Reshaping a minibinder for an ADP-ribose pyrophosphatase

The target is an ADP-ribose pyrophosphatase from Chloroflexota, possibly one domain of the full protein. The site in question spans strands, loops and short helical stretches, and mixes charged with hydrophobic side chains.

Target sequence: MTENNHFEIIKTDEVYKGHAFSVDVDELRSKSGLVFERSVVKHSHSIVVLPLDFEDNVVLVRQYRHPTETYLLEAPAGKLEKNESPNQCAQRELQEEIGYKASNLKLLTEFYVSPGYSTEYMYAYLATGLEPSALEPDFDEFIEVERYPIRDINELINKGLIKDLKTIMLMMYVERNSR

Starting minibinder, 68 residues: SARARRLQRRLLRLLRRLRREFREENGPAASSLGDPEAYRELNRRRERLYRRFYRENREAMAEVARER

This is the structural model for those sequences.
């Protein structure tokens, strides 16, 4: 792909800066000279990790998602921190969200989450060899997880029990490769 | 390791017993997505069992990890 067919960025204004993301508005010029704007959500890269236990259950969390005003059943996910590799992030998020660490983390794929307006790029992992974290004896009093057999993925989706796209994708990917 | 496999087999037996007892209390549909609310309760009990097992065996599991 040649870069010569890009729009020219004339100006960039940061119109919002928050903890999770910022928003830029880019003023662009086409090759024909047409000037127009695009909003860009500036988001750090992220991970999602599908934890699979020794009984072949996926280990999920029920996450409140304010834009939907409801709880969603999701694989653990989170943003990369400064100087953190995707692999390190995946292991940290597992421990923070479900209280487990994994002896094996396998990168399965990576993708843009919503490229029509967001820079977010996501690394997707399978986690196996799960062991509860040894760091906090009382930590499990605050964590609720739900385990579902991976073979039930179609039923989970069909009944509307999972509506989170990254979670659906990971479960389908892993179930397909276990056939 | 032999220790890790022994602990895992013991945990598996406890989980099977829990599932069997839950079905006896609540009926055969309760351990499936046919009854999602009952299945969520089974999941809560299963997670408590797993974490209790870890607490009771933490030093042995940590020692096994260090030997690798």
């Amino acid at each position: 792909m040649t870069e010569n067919n890009h729009f020219e960025i004339i100006k960039t204004d940061e119109v919002y800066k928050g903890h999770a993301f910022s928003v830029d508005v880019d003023e662009l010029r086409s090759k024909s000279g047409l000037v127009f704007e695009r909003s860009v959500v500036k988001h750090s890269h992220s991970i999602v990790v599908l934890p699979l236990d020794f009984e072949d259950n996926v280990v999920l969390v029920r996450q409140y998602r304010h834009p939907t005003e409801t709880y969603l059943l999701e694989a653990p996910a989170g943003k990369l921190e400064k100087n953190e590799s995707p692999n390190q992030c995946a292991q940290r998020e597992l421990q923070e969200e479900i209280g487990y660490k994994a002896s094996n983390l396998k990168l399965l794929t990576e993708f843009y989450v919503s490229p029509g307006y967001s820079t977010e790029y996501m690394y997707a992992y399978l986690a196996t060899g799960l062991e509860p974290s040894a760091l906090e004896p009382d930590f499990d009093e605050f964590i609720e997880v739900e385990r579902y057999p991976i073979r039930d993925i179609n039923e989970l989706i069909n009944k509307g029990l999972i509506k989170d796209l990254k979670t659906i994708m990971l479960m389908m990917y892993v179930e397909r490769n276990s056939r | 390791s032999a220790r890790a496999r022994r602990l895992q087999r013991r945990l598996l037996r406890l989980l099977r017993r829990l599932r069997r007892e839950f079905r006896e209390e609540n009926g055969p549909a309760a351990s499936s997505l046919g009854d999602p609310e009952a299945y969520r309760e089974l999941n809560r009990r299963r997670e408590r069992l797993y974490r209790r097992f870890y607490r009771e065996n933490r030093e042995a599991m940590a020692e096994v990890a260090r030997e690798r």

All structures and binding effects described here are computed, not measured. Every substitution is in the binder, and each mutant is built from and compared with the working design, the best so far. The starting design has no reliably modelled position on the target.

Problem: What do R to S at position 40 and E to I at position 47 do?

Solution: The mutant is expected to be a weaker binder and is dropped. Both substitutions remove charges from helix 2, but neither version docks convincingly, so contacts offer no explanation.

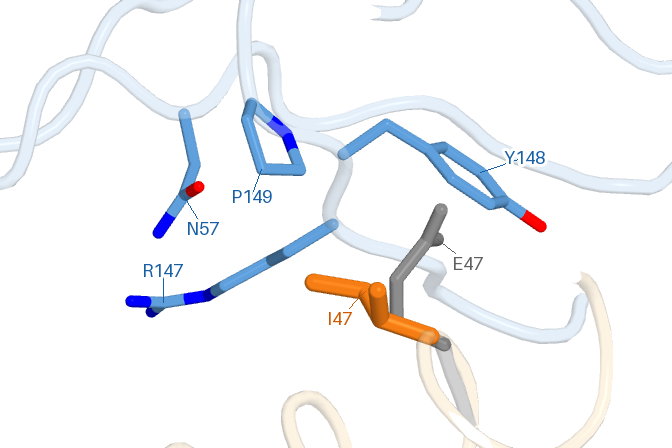
E to I at position 47 near target R147 and Y148, with the old binder overlaid on the new pose (old side chain gray, new orange, target residues blue). These views use one predicted model apiece and draw its polar contacts as dashes; some don't hold up in repeat predictions, and the text doesn't count them.

Problem: How about E to W at position 47?

Solution: This is predicted to diminish binding and is discarded. A large aromatic replaces the acid, with the binder's placement still uncertain.

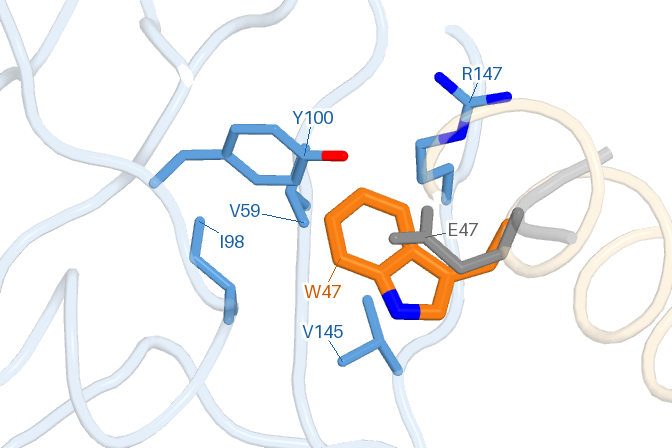
E to W at position 47 near target Y100, V145 and R147.

Problem: What follows from R to K at position 40, Y to T at position 50 and Y to M at position 54?

Solution: A weaker binder is expected, so the starting design stays. Helix 2 loses two rings, but without a trustworthy pose no single substitution can be blamed.

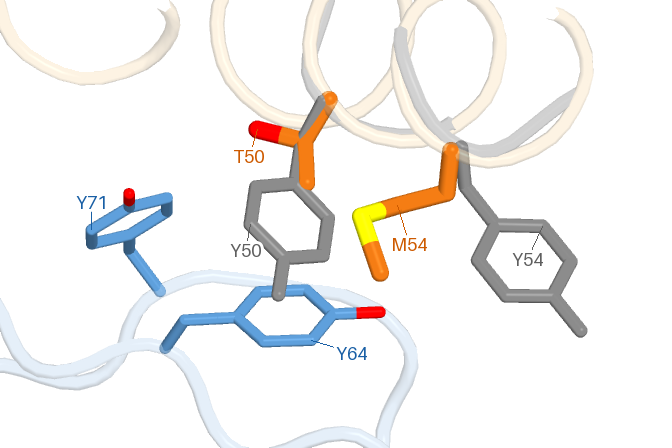
Y to T at position 50 and Y to M at position 54 near target Y64 and Y71, with the old binder overlaid.

Problem: What does R to Q at position 68 do?

Solution: It is predicted to boost binding, and this mutant becomes the working design. A credible pose emerges, with the binder's final residue resting against target G129. A shorter, neutral side chain may fit more easily beside that loop.

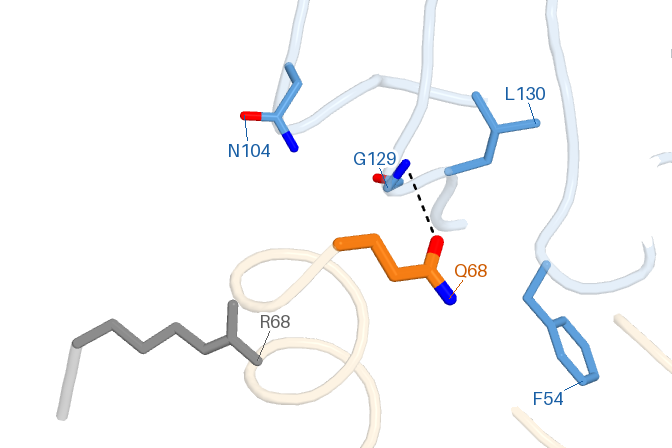
R to Q at position 68 near target F54 and G129, with the old binder overlaid.

Problem: What about R to M at position 44?

Solution: Predicted binding is essentially unchanged, and the substitution is not kept. The arginine only grazes target E144, whereas methionine lies against E146. Binder R51 and R55 lose their contacts with target D140, perhaps cancelling any gain.

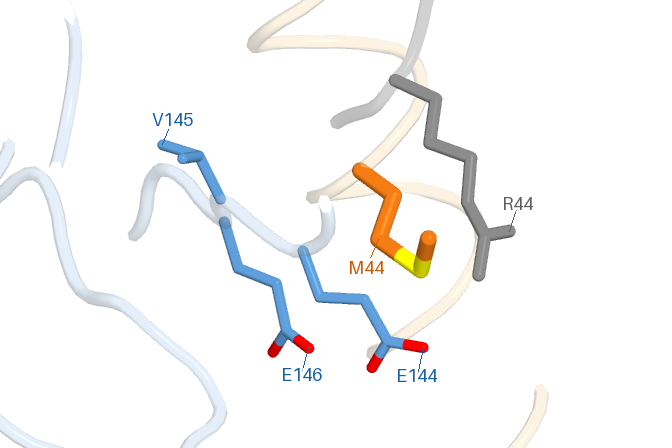
R to M at position 44 beside target E144, V145 and E146.

Problem: How does Y to R at position 50 fare?

Solution: The mutant is expected to be a stronger binder and is adopted. The tyrosine, in helix 2, hydrogen bonds to target D53 and E55 and touches F54 and R147. Arginine forms a salt bridge with E55 while lying against the like-charged R147, and binder R44 gains a salt bridge to target E144. The new charge pairs plausibly outweigh the repulsion.

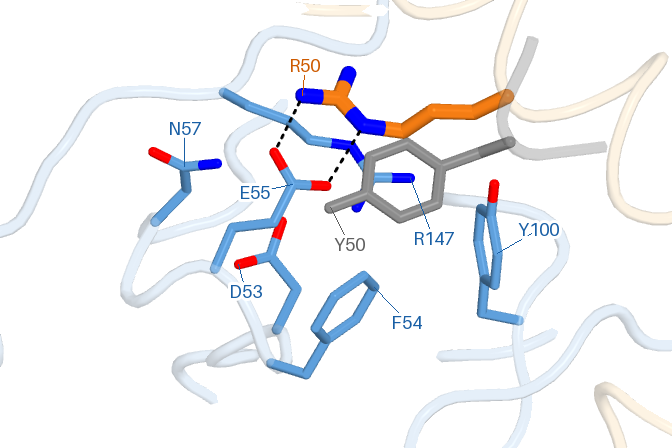
Y to R at position 50 among target D53, E55 and R147.

Problem: What happens with L to Y at position 11 and G to E at position 34?

Solution: Together they are predicted to diminish binding, and neither is kept. Tyrosine preserves the leucine's contact with target F54 and adds a hydrogen bond to E55. Position 34 only brushes target K159 either way. The contacts do not explain the loss, though the binder's loop may need glycine's flexibility.

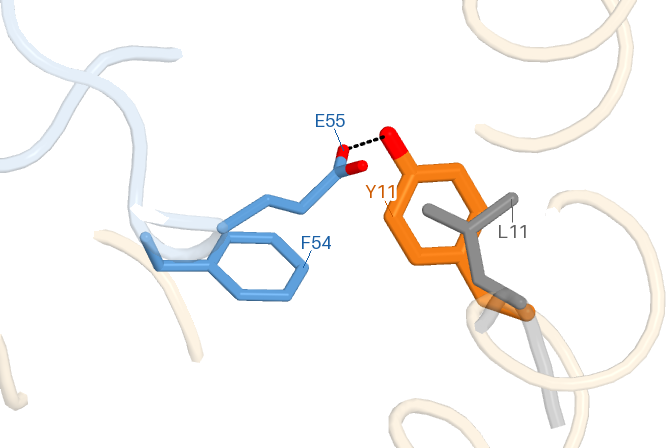
L to Y at position 11 beside target F54 and E55.

Problem: What comes of Y to W at position 54 with E to A at position 67?

Solution: Binding is expected to stay about level, so the working design stands. The larger ring keeps target P132 and trades Y100 for E131, while position 67 has no lasting contact in either form. Around target F54, binder M61 and V64 gain contact as L12 loses it.

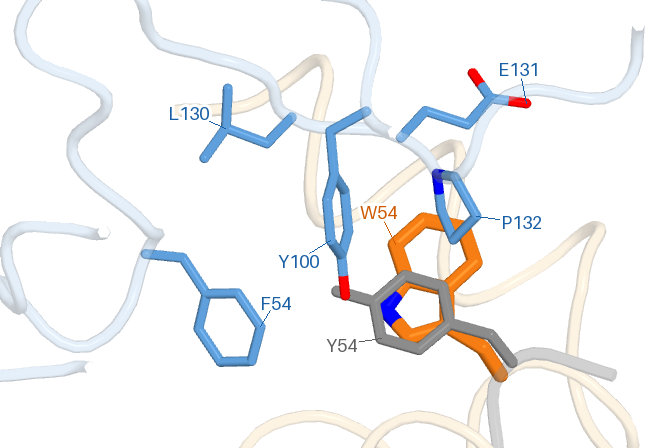
Y to W at position 54 near target Y100, E131 and P132.

Problem: What about Q to K at position 8, L to Y at position 11 and E to A at position 67?

Solution: This combination is predicted to boost binding, and all three carry forward. Lysine lies against target F54, as glutamine did. The tyrosine touches F54 and E55 and hydrogen bonds to the latter, and binder M61 also reaches F54. Both helix 1 substitutions plausibly suit an aromatic patch bordered by acids, but the credit cannot be divided.

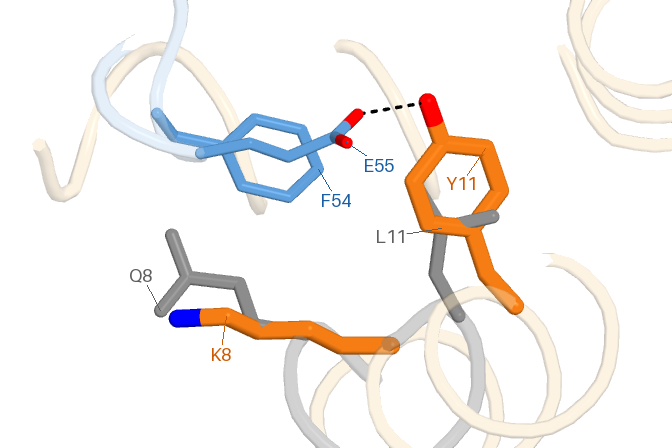
Q to K at position 8 and L to Y at position 11 beside target F54 and E55.

Problem: What do F to V at position 22 and N to Q at position 43 do?

Solution: The mutant is expected to be a much weaker binder and is rejected. The asparagine hydrogen bonds to the backbone of target R147, while the longer glutamine finds no stable partner. Binder L33 also loses target Y148, D152 and L156. Position 22 makes no lasting target contact, but shrinking it could unsettle the binder's fold, so either substitution may be responsible.

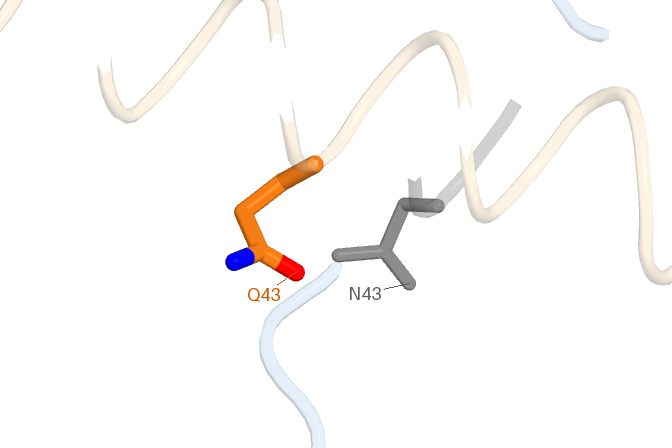
N to Q at position 43, with the old binder overlaid and no target residue near enough to draw.

Problem: How does K to Y at position 8 fare?

Solution: It is predicted to diminish binding sharply, so lysine stays. Both side chains touch target F54, but binder R51 loses target F139 and binder R66 loses target E131. A rigid ring may fit here less well than flexible lysine or glutamine.

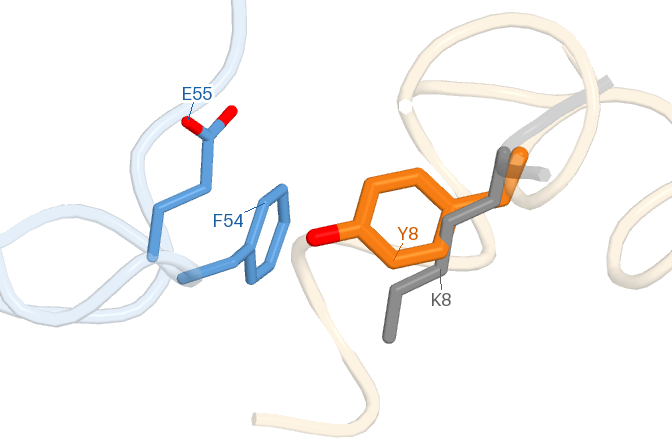
K to Y at position 8 beside target F54 and E55.

Problem: What about L to I at position 15?

Solution: Expect a weaker binder; leucine is retained. Either residue only skims target E55. Binder R19 now approaches the like-charged target R151, and the F139 and E131 contacts of binder R51 and R66 disappear. Isoleucine's branching close to the backbone may disturb helix 1.

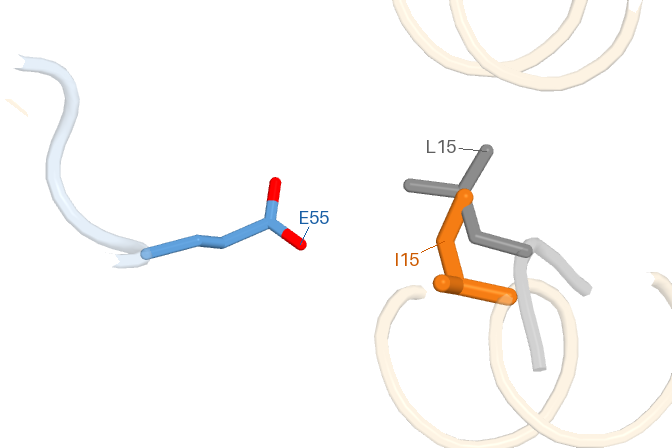
L to I at position 15 near target E55.

Problem: What does Y to W at position 54 do on its own?

Solution: Here it is predicted to boost binding, and it joins the working design. The ring again moves from target Y100 and P132 to E131 and P132, and binder L33 gains target L161. Tryptophan's broad face may cover the proline better. Its earlier neutral result, alongside alanine at position 67, suggests a dependence on binder K8 and Y11. Binder R51 and R66 lose the same contacts as in the previous two mutants, so those losses alone cannot explain either decline.

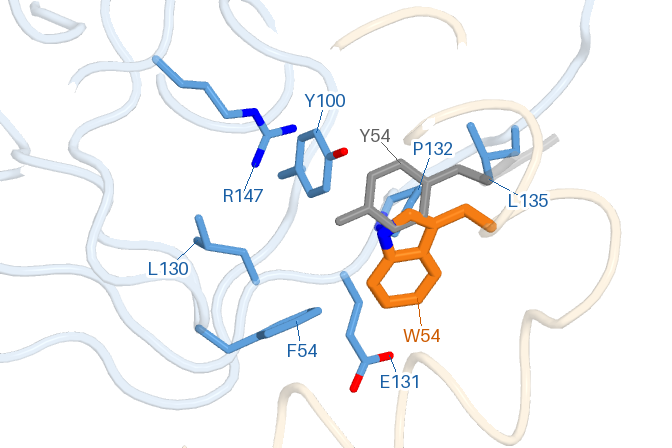
Y to W at position 54 among target Y100, E131 and P132.

Problem: What follows from R to E at position 3 and L to I at position 18?

Solution: The mutant is expected to be a stronger binder, and both substitutions are kept. Neither position holds a target contact before or after, so the cause is unclear. Glutamate near the start of an arginine-rich helix may stabilize it.

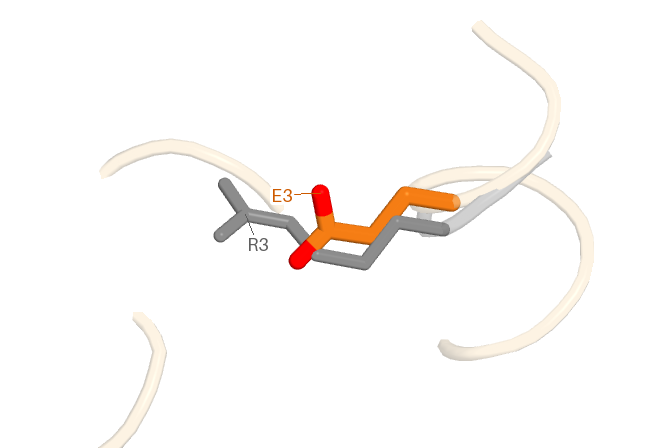
R to E at position 3, with no target residue near enough to draw.

Problem: What happens with L to R at position 15 and P to Q at position 36?

Solution: The pair is predicted to diminish binding and is set aside. Arginine turns a glancing contact with target E55 into a salt bridge. Glutamine keeps the proline's contact with target L161 and adds hydrogen bonds to R62 and Y148. However, binder L33 loses target L161 and its backbone hydrogen bond to K159. Proline may hold the adjoining loop in shape, or leucine may support helix 1.

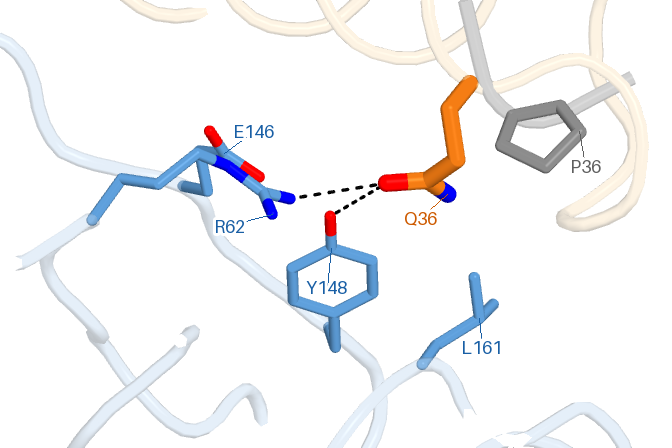
P to Q at position 36 near target R62, Y148 and L161.

The best design overall is the working design that gained E3 and I18, also carrying K8, Y11, R50, W54, A67 and Q68. It is expected to be a far stronger binder than the start, with a confidently modelled interface.

Final sequence: SAEARRLKRRYLRLLRRIRREFREENGPAASSLGDPEAYRELNRRRERLRRRFWRENREAMAEVARAQ

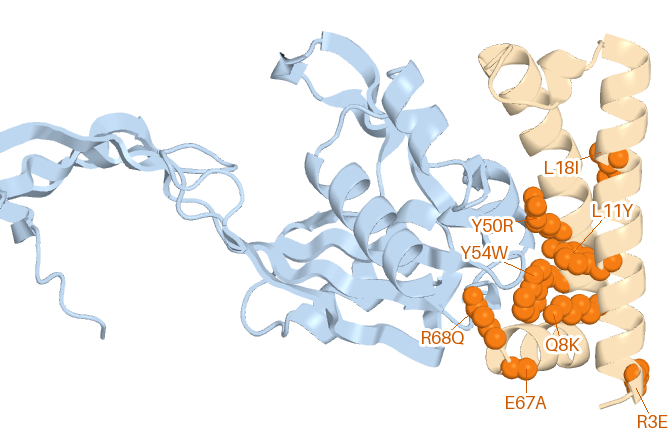
The final complex, with the target pale blue, the binder pale orange and side chains that differ from the start as orange spheres.

The predictions favor surrounding target F54 with binder K8, Y11, M61, V64 and Q68, the last also hydrogen bonding to the backbone of target L52, D53 and G129. They favor tyrosine at position 11 and arginine at position 50 for target E55, and a broad aromatic at position 54 over target P132. Binder N43 supplies a short amide for the backbone of target R147, while binder E47 pairs with that residue's charge. Hydrophobic binder L33 and P36 cover the patch around target Y148, L156 and L161.

The predictions argue against tyrosine at position 8, replacing leucine at position 15 and, less certainly, hydrophobic residues at position 47. Binder F22, G34, P36 and N43 look best left alone, though each was changed only alongside another residue. Extra polar contacts do not guarantee better predicted binding, particularly when the loop around binder L33 loses its hold.